Client: How does a nanobody grip a surface where acidic side chains, which favor water, lie beside greasy and aromatic ones? My target is a transcriptional regulator from Halobacteria, possibly one domain of it.

Target: MDDELGDIRYIINSKYREYVILDLSEGISYPTKIKDNHDARLPNISRALTELQERDVVEVVADEHPGKLYALTDYGETLVERMYEEELF

Starting nanobody: QVQLQESGGGLVQAGGSLRLTCALSERASRIPILGWFRQPPGKEREFVASLRVRGGRAHYTDSVKGRFTISRDNAENTLYLQMNSLKTEDTAVYYCAASQRFIALTPEDYDYWGQGTQVTVSS

The predicted pose of the binder on its target:
Amino acid sequence: MDDELGDIRYIINSKYREYVILDLSEGISYPTKIKDNHDARLPNISRALTELQERDVVEVVADEHPGKLYALTDYGETLVERMYEEELF
Amino acid sequence: QVQLQESGGGLVQAGGSLRLTCALSERASRIPILGWFRQPPGKEREFVASLRVRGGRAHYTDSVKGRFTISRDNAENTLYLQMNSLKTEDTAVYYCAASQRFIALTPEDYDYWGQGTQVTVSS
């Protein structure tokens, strides 16, 4: 069973989940930075982070004022590697 | 936020070569896909080539396969389109574009666009 492909499809089915993945593939980030980097609105980025956290793709690595810092999990890193390597075109 | 500017267009005879250059802003590192599109006279903008920034995989429309090569210089933050064996049918305004999506098939998938550079291929 290829659960990774299912989660990859889940990610690419939302541009906001894609934005989160793009930022976090470059390192630890936070919602305001992600929204600014991708010209998005904060609620959409926050929802995408929650959705990806529920699938163990991202995790909170610090809860510092003014907000939470996120990173890809080891599973998330595996998915991202496949997303960049596989032909999705 | 992402700024794109094409250069290198011009007049070239059929069978000739031309290299297009697209300068990208510093924020292009977060862009999963970069692309070249073209708009022939009186026609809609059409896909030419795309490059996955991480991993380097390229895709081409059938009419340019084997003649055009898309590539990127990470150090100079520059996208190229090498066009060889040019045909009169390649005459168009060429655009570079950037997509924040992992699948980018149509112009609607691209978020950032250059202003275009004219390529004219004479017989």
């Amino acid at each position: 069973m290829d659960d990774e492909l299912g989660d990859i499809r889940y990610i690419i089915n939302s541009k906001y989940r894609e934005y989160v993945i793009l930022d976090l593939s470059e390192g630890i980030s936070y919602p305001t930075k992600i929204k600014d980097n991708h010209d998005a609105r904060l609620p959409n980025i926050s929802r995408a982070l929650t959705e990806l956290q529920e699938r163990d793709v991202v995790e909170v690595v610090a809860d510092e004022h003014p907000g939470k810092l996120y990173a890809l999990t080891d599973y998330g890193e595996t998915l991202v590697e496949r997303m960049y390597e596989e032909e999705l075109f | 936020q992402v700024q794109l500017q094409e250069s290198g267009g011009g007049l070239v005879q059929a069978g000739g070569s031309l290299r297009l250059t697209c300068a990208l802003s510093e924020r292009a590192s977060r862009i999963p896909i970069l692309g070249w599109f073209r708009q022939p006279p009186g026609k809609e903008r059409e896909f030419v080539a795309s490059l996955r920034v991480r991993g380097g995989r390229a895709h081409y429309t059938d009419s340019v396969k084997g003649r055009f090569t898309i590539s990127r210089d990470n150090a100079e933050n520059t996208l190229y389109l090498q066009m060889n064996s040019l045909k009169t049918e390649d005459t168009a305004v060429y655009y570079c574009a950037a997509s924040q999506r992992f699948i980018a098939l149509t112009p609607e998938d691209y978020d950032y666009w250059g202003q275009g550079t004219q390529v004219t291929v004479s017989s």

Consultant: It has to cover the greasy parts without leaving buried charges unpaired. Every structure and binding verdict here comes from computation, not experiment. Numbering is sequential along each chain, with no antibody scheme, and "the parent" means the best design so far.

Client: Does the nanobody mutant F102L+L105D enhance binding?

Consultant: No, predicted binding falls sharply. In the parent's CDR3, F102 lies against target E18, L22, M83 and Y84, and L105 against target F89. The mutant has no reliable pose. Either losing the ring or adding a charge could be responsible.

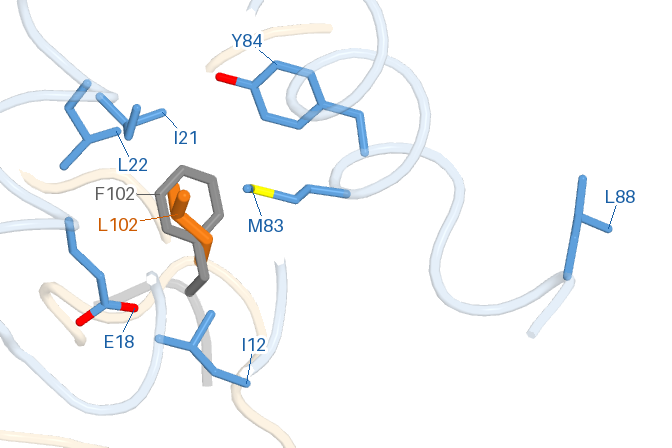
F102L near target L22, M83 and Y84, with the old side chain gray, the new one orange and target residues blue. These views use one predicted model apiece and draw its polar contacts as dashes; some don't hold up in repeat predictions, and the text doesn't count them.

Client: Does R101S raise, lower or preserve binding?

Consultant: It lowers predicted binding greatly. Binder R101 forms a salt bridge with target E18 and a hydrogen bond to the target's I12 backbone. Serine is probably too short to reach either, and no convincing complex emerges.

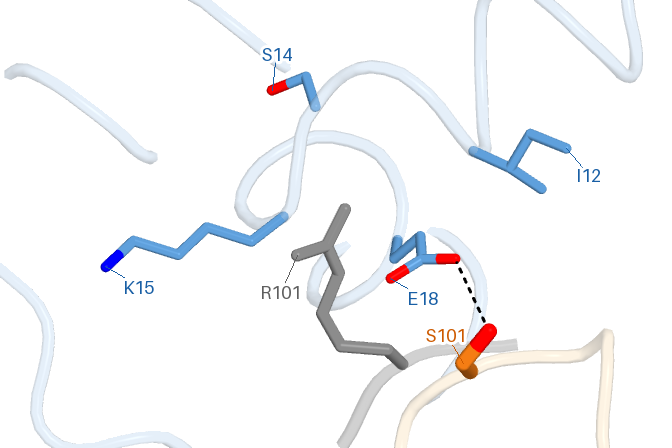
R101S beside target I12, K15 and E18.

Client: How does R52L affect affinity?

Consultant: Predicted affinity increases, making this the parent. The CDR2 residue trades a hydrogen bond to the target's M83 backbone for contact with target Y84. A nonpolar side chain seems to suit that aromatic neighbor better.

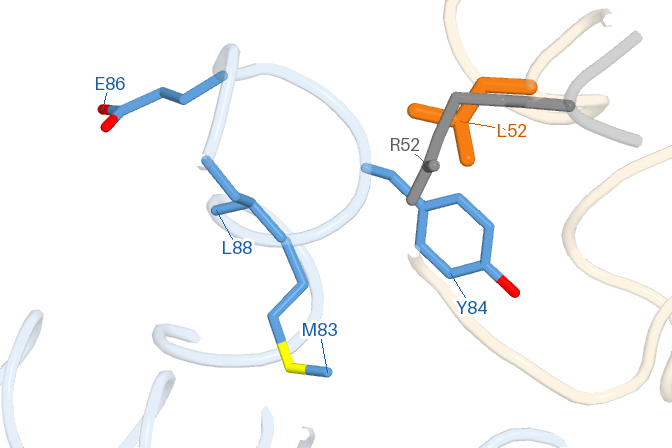
R52L beside target M83 and Y84.

Client: Could you help me understand how L52F+R54Y affects recognition?

Consultant: Modelled recognition suffers badly. Binder L52 and R54 both rest on target Y84. Two added rings may crowd it, though the mutant cannot be placed well enough to tell.

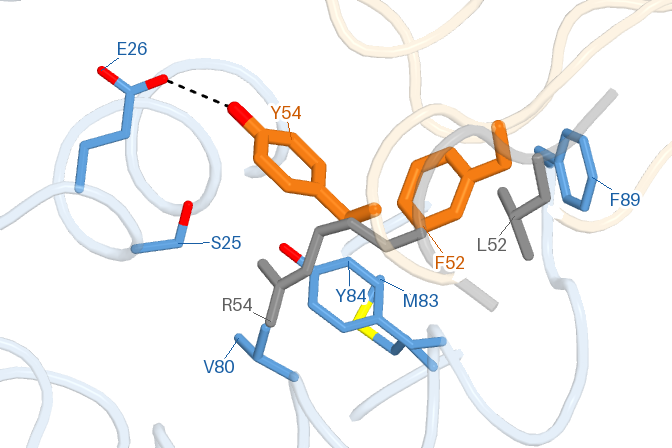
L52F+R54Y near target V80, M83 and Y84.

Client: Does P32G+R101K weaken or strengthen binding?

Consultant: It weakens predicted binding severely. Binder P32, in CDR1, contacts target L22 and Y84, while R101 pairs with target E18. Glycine may loosen the loop, and lysine keeps the charge without arginine's forked hydrogen-bonding group. The pose is uncertain, and neither mutation can be singled out.

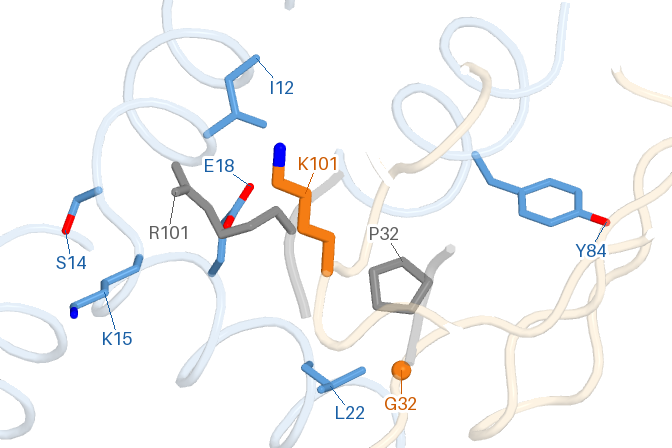
P32G+R101K with target I12, E18, L22 and Y84.

Client: Does F102E+D111E enhance binding?

Consultant: No, computed binding drops steeply, with no dependable pose. Binder D111 only grazes target Y19, so the likelier cause is F102E, which would put an acid among nonpolar residues and beside target E18. The pair doesn't prove that.

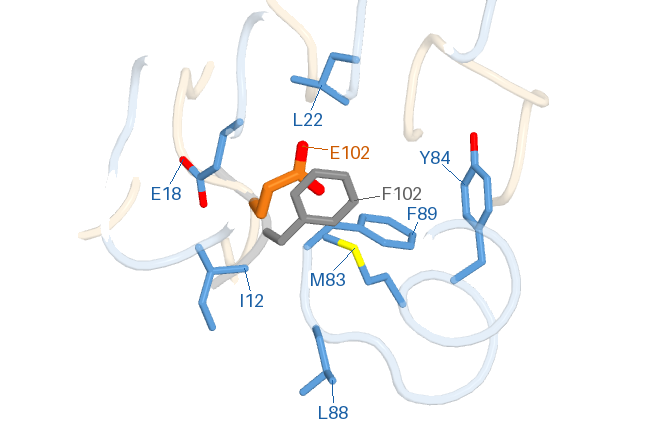
F102E among target E18, L22, M83 and Y84.

Client: Is binding raised, lowered or preserved by S29P+I103V?

Consultant: Raised greatly, the predictions say, and both mutations join the parent. Binder P29 settles against target E26, which serine only brushes. Binder V103 contacts target L88 and F89, where isoleucine contacts I12 and F89. Proline may stiffen CDR1 and valine may fit more neatly, but the credit can't be divided.

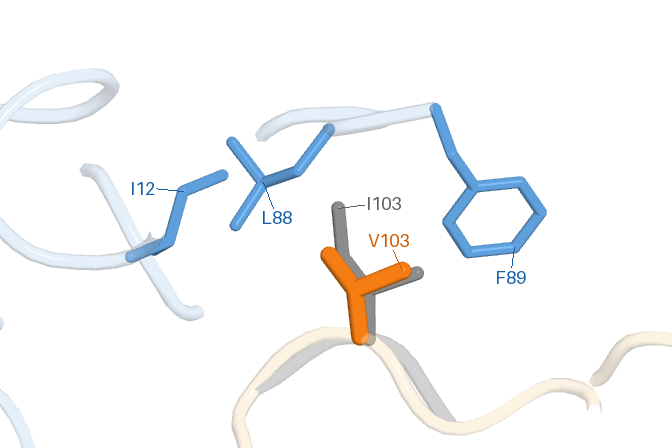
I103V beside target I12, L88 and F89.

Client: What does F102Y do to affinity?

Consultant: Expected affinity decreases sharply, and the mutant finds no trustworthy placement. Only a hydroxyl is added, which suggests that the space between target E18, L22, M83 and Y84 lacks either room or a partner for it.

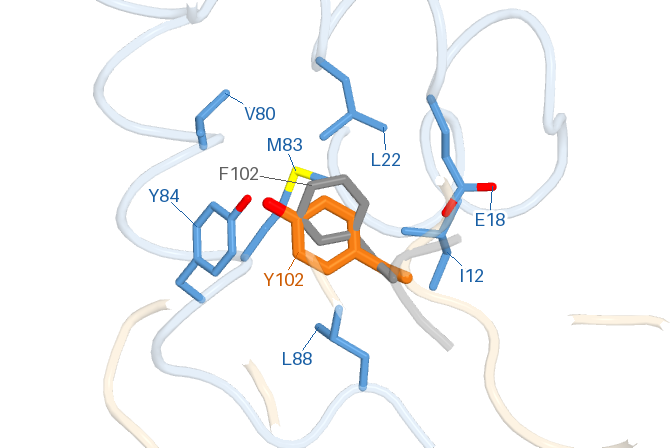
F102Y laid onto the parent's pose, among target E18, L22, M83 and Y84.

Client: How well does P29N+F102L recognise the target?

Consultant: Far less well, by prediction. It removes both the proline against target E26 and the ring against target L22, M83 and Y84. No clear pose results, and both losses may contribute.

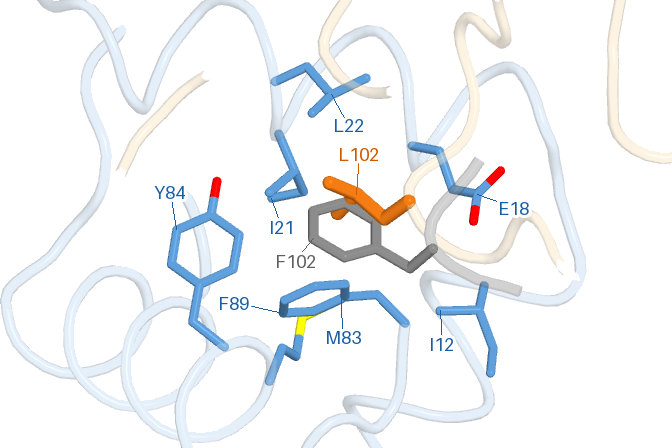
F102L near target I21, L22, M83 and Y84.

Client: Does L52F alone weaken or strengthen binding?

Consultant: Neither; predicted binding is about steady, so the parent keeps L52. Phenylalanine still meets target Y84. Binder R30 gains contact with target E26, but binder H59 and L105 lose target F89, and binder V103 loses target L88. These shifts may roughly cancel.

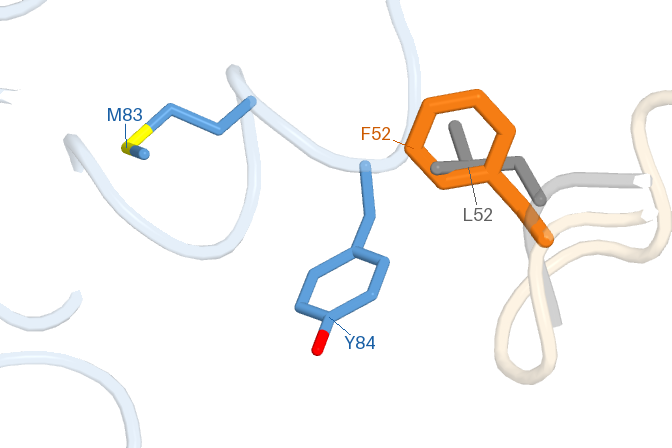
L52F beside target M83 and Y84.

Client: Does P32L+L52R improve binding?

Consultant: No, modelled binding is much reduced, with no credible pose. Both parent residues touch target Y84. Arginine has already fared worse than leucine at 52, and replacing proline may also distort CDR1.

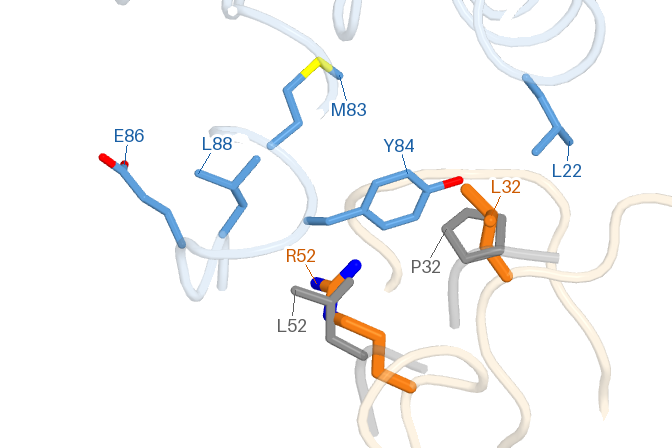
P32L+L52R near target L22, M83 and Y84.

Client: Would R30K raise, lower or preserve binding?

Consultant: It lowers predicted binding a great deal. Lysine in this CDR1 position still touches target D23, N37 and H38, but loses the salt bridge to D23 and the contact with L22. Positive charge apparently isn't enough without arginine's reach and shape.

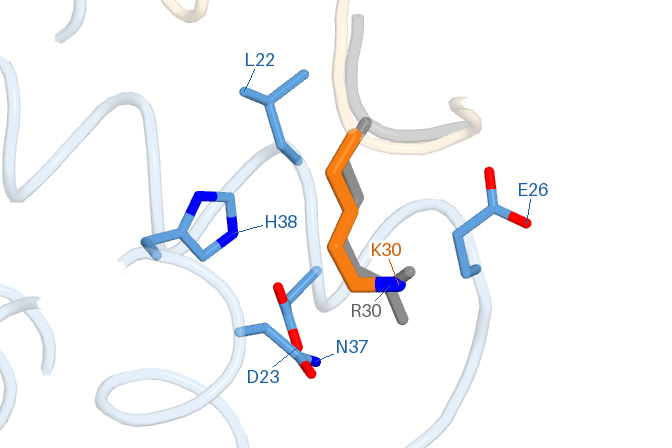
R30K among target L22, D23, N37 and H38.

Client: How would you rate the effect of L52V on affinity?

Consultant: Computed affinity increases, and V52 enters the parent. Both side chains contact target Y84, so the contacts don't explain the gain. Compact, beta-branched valine may simply sit more comfortably.

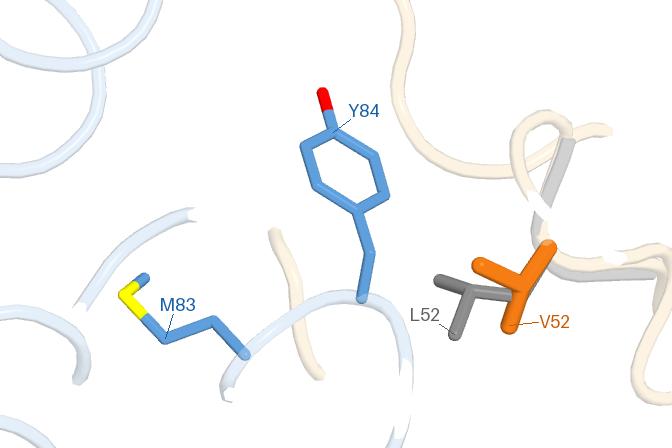
L52V beside target M83 and Y84.

Client: I wonder what L105Y does to recognition.

Consultant: Predicted recognition suffers. Leucine rests against target F89, whereas tyrosine hardly reaches it, and binder H59 loses its contact there too. The larger ring may disturb how that residue is held.

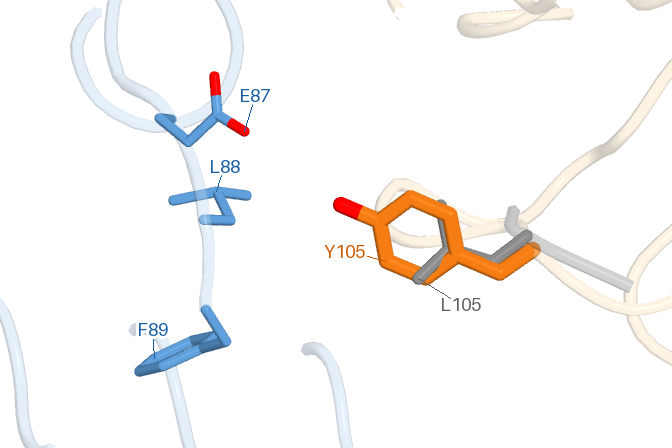
L105Y near target E87, L88 and F89.

Client: Is binding weaker or stronger with F102I?

Consultant: Much weaker in the prediction, with no settled pose. Isoleucine is greasy too, but presumably cannot match a flat ring against target L22, M83 and Y84.

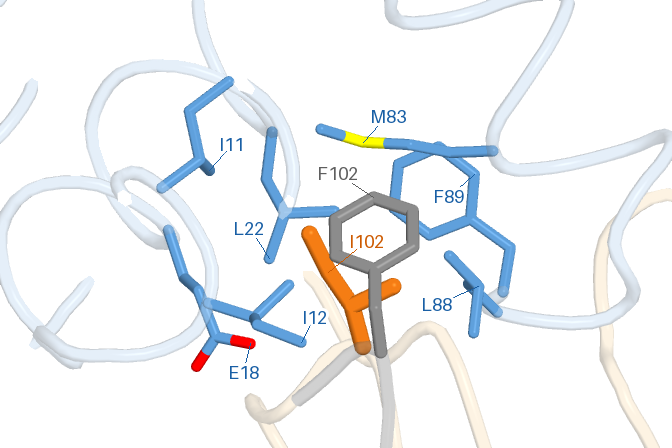
F102I among target E18, L22 and M83.

Client: Does P32G+V103R enhance binding?

Consultant: No, expected binding falls heavily. Binder G32 loses target Y84 and only skims L22. Binder R103 hydrogen-bonds to the target's F89 backbone but gives up L88. Elsewhere, binder P29, H59 and L105 lose their contacts, which apparently outweighs new ones with target E85 and I21. Either mutation could be the cause.

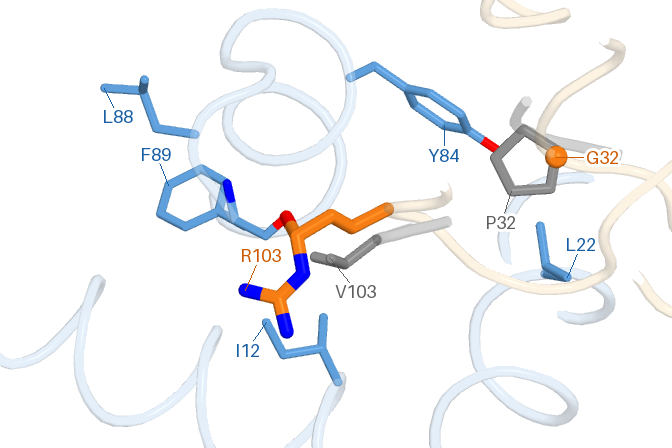
P32G+V103R with target L22, Y84, L88 and F89.

Client: Tell me whether Q100V raises, lowers or preserves binding.

Consultant: It lowers modelled binding drastically, leaving the pose unresolved. Binder Q100, in CDR3, lies against target Y19 and hydrogen-bonds to target H38. Valine's shorter side chain cannot make that bond, a plausible reason.

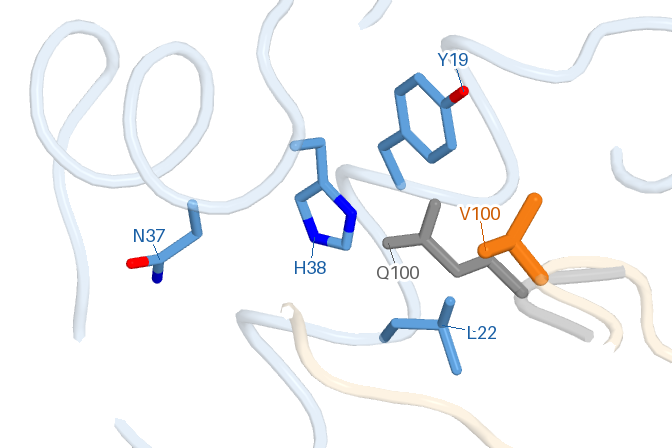
Q100V near target Y19 and H38.

Client: What is the effect of F102L alone on affinity?

Consultant: Predicted affinity decreases sharply, again without a reliable pose. Leucine seems unable to replace the ring against target L22, M83 and Y84. This mutation could therefore account for both earlier double mutants containing it, though that doesn't clear L105D or P29N.

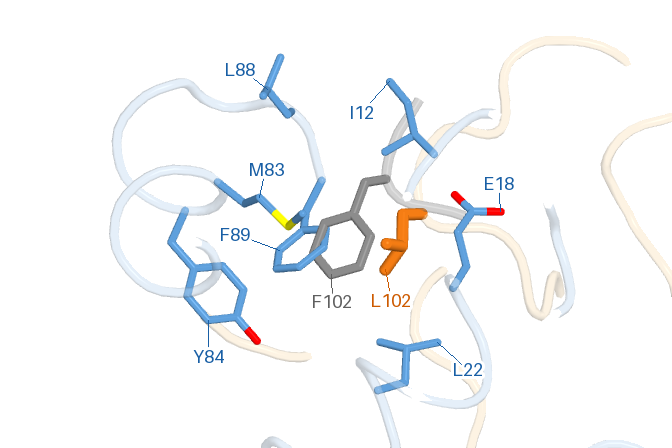
F102L among target E18, L22, M83 and Y84.

Client: Which design comes out best overall?

Consultant: The one carrying S29P+R52V+I103V. It is predicted to bind far better than the start, with a confidently modelled interface.

Its sequence: QVQLQESGGGLVQAGGSLRLTCALSERAPRIPILGWFRQPPGKEREFVASLVVRGGRAHYTDSVKGRFTISRDNAENTLYLQMNSLKTEDTAVYYCAASQRFVALTPEDYDYWGQGTQVTVSS

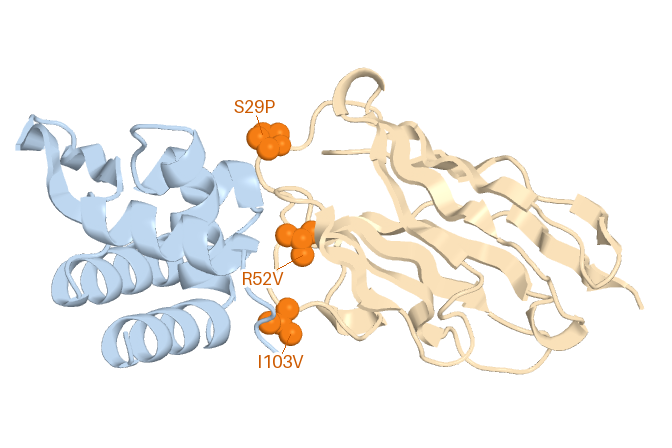
The whole final complex, with the target pale blue, the binder pale orange and the side chains of S29P+R52V+I103V as orange spheres.

Client: So what does this target want from a binder?

Consultant: The predictions favor phenylalanine at binder position 102, set against target L22, M83 and Y84, with its backbone hydrogen-bonded to target E18. Around it they favor long polar side chains: binder R101 for target E18, R30 for target D23, and Q100 for target H38.

Elsewhere they prefer modest nonpolar residues: valine at 52 against target Y84, and leucine at 105 against target F89. Binder P29 and V103 are supported only as a pair, and the case for keeping P32 rests on double mutants.

They disfavor swapping F102 even for tyrosine, leucine or isoleucine, shortening R101 or Q100, treating lysine as a substitute for R30, and placing arginine at 52 or tyrosine at 105.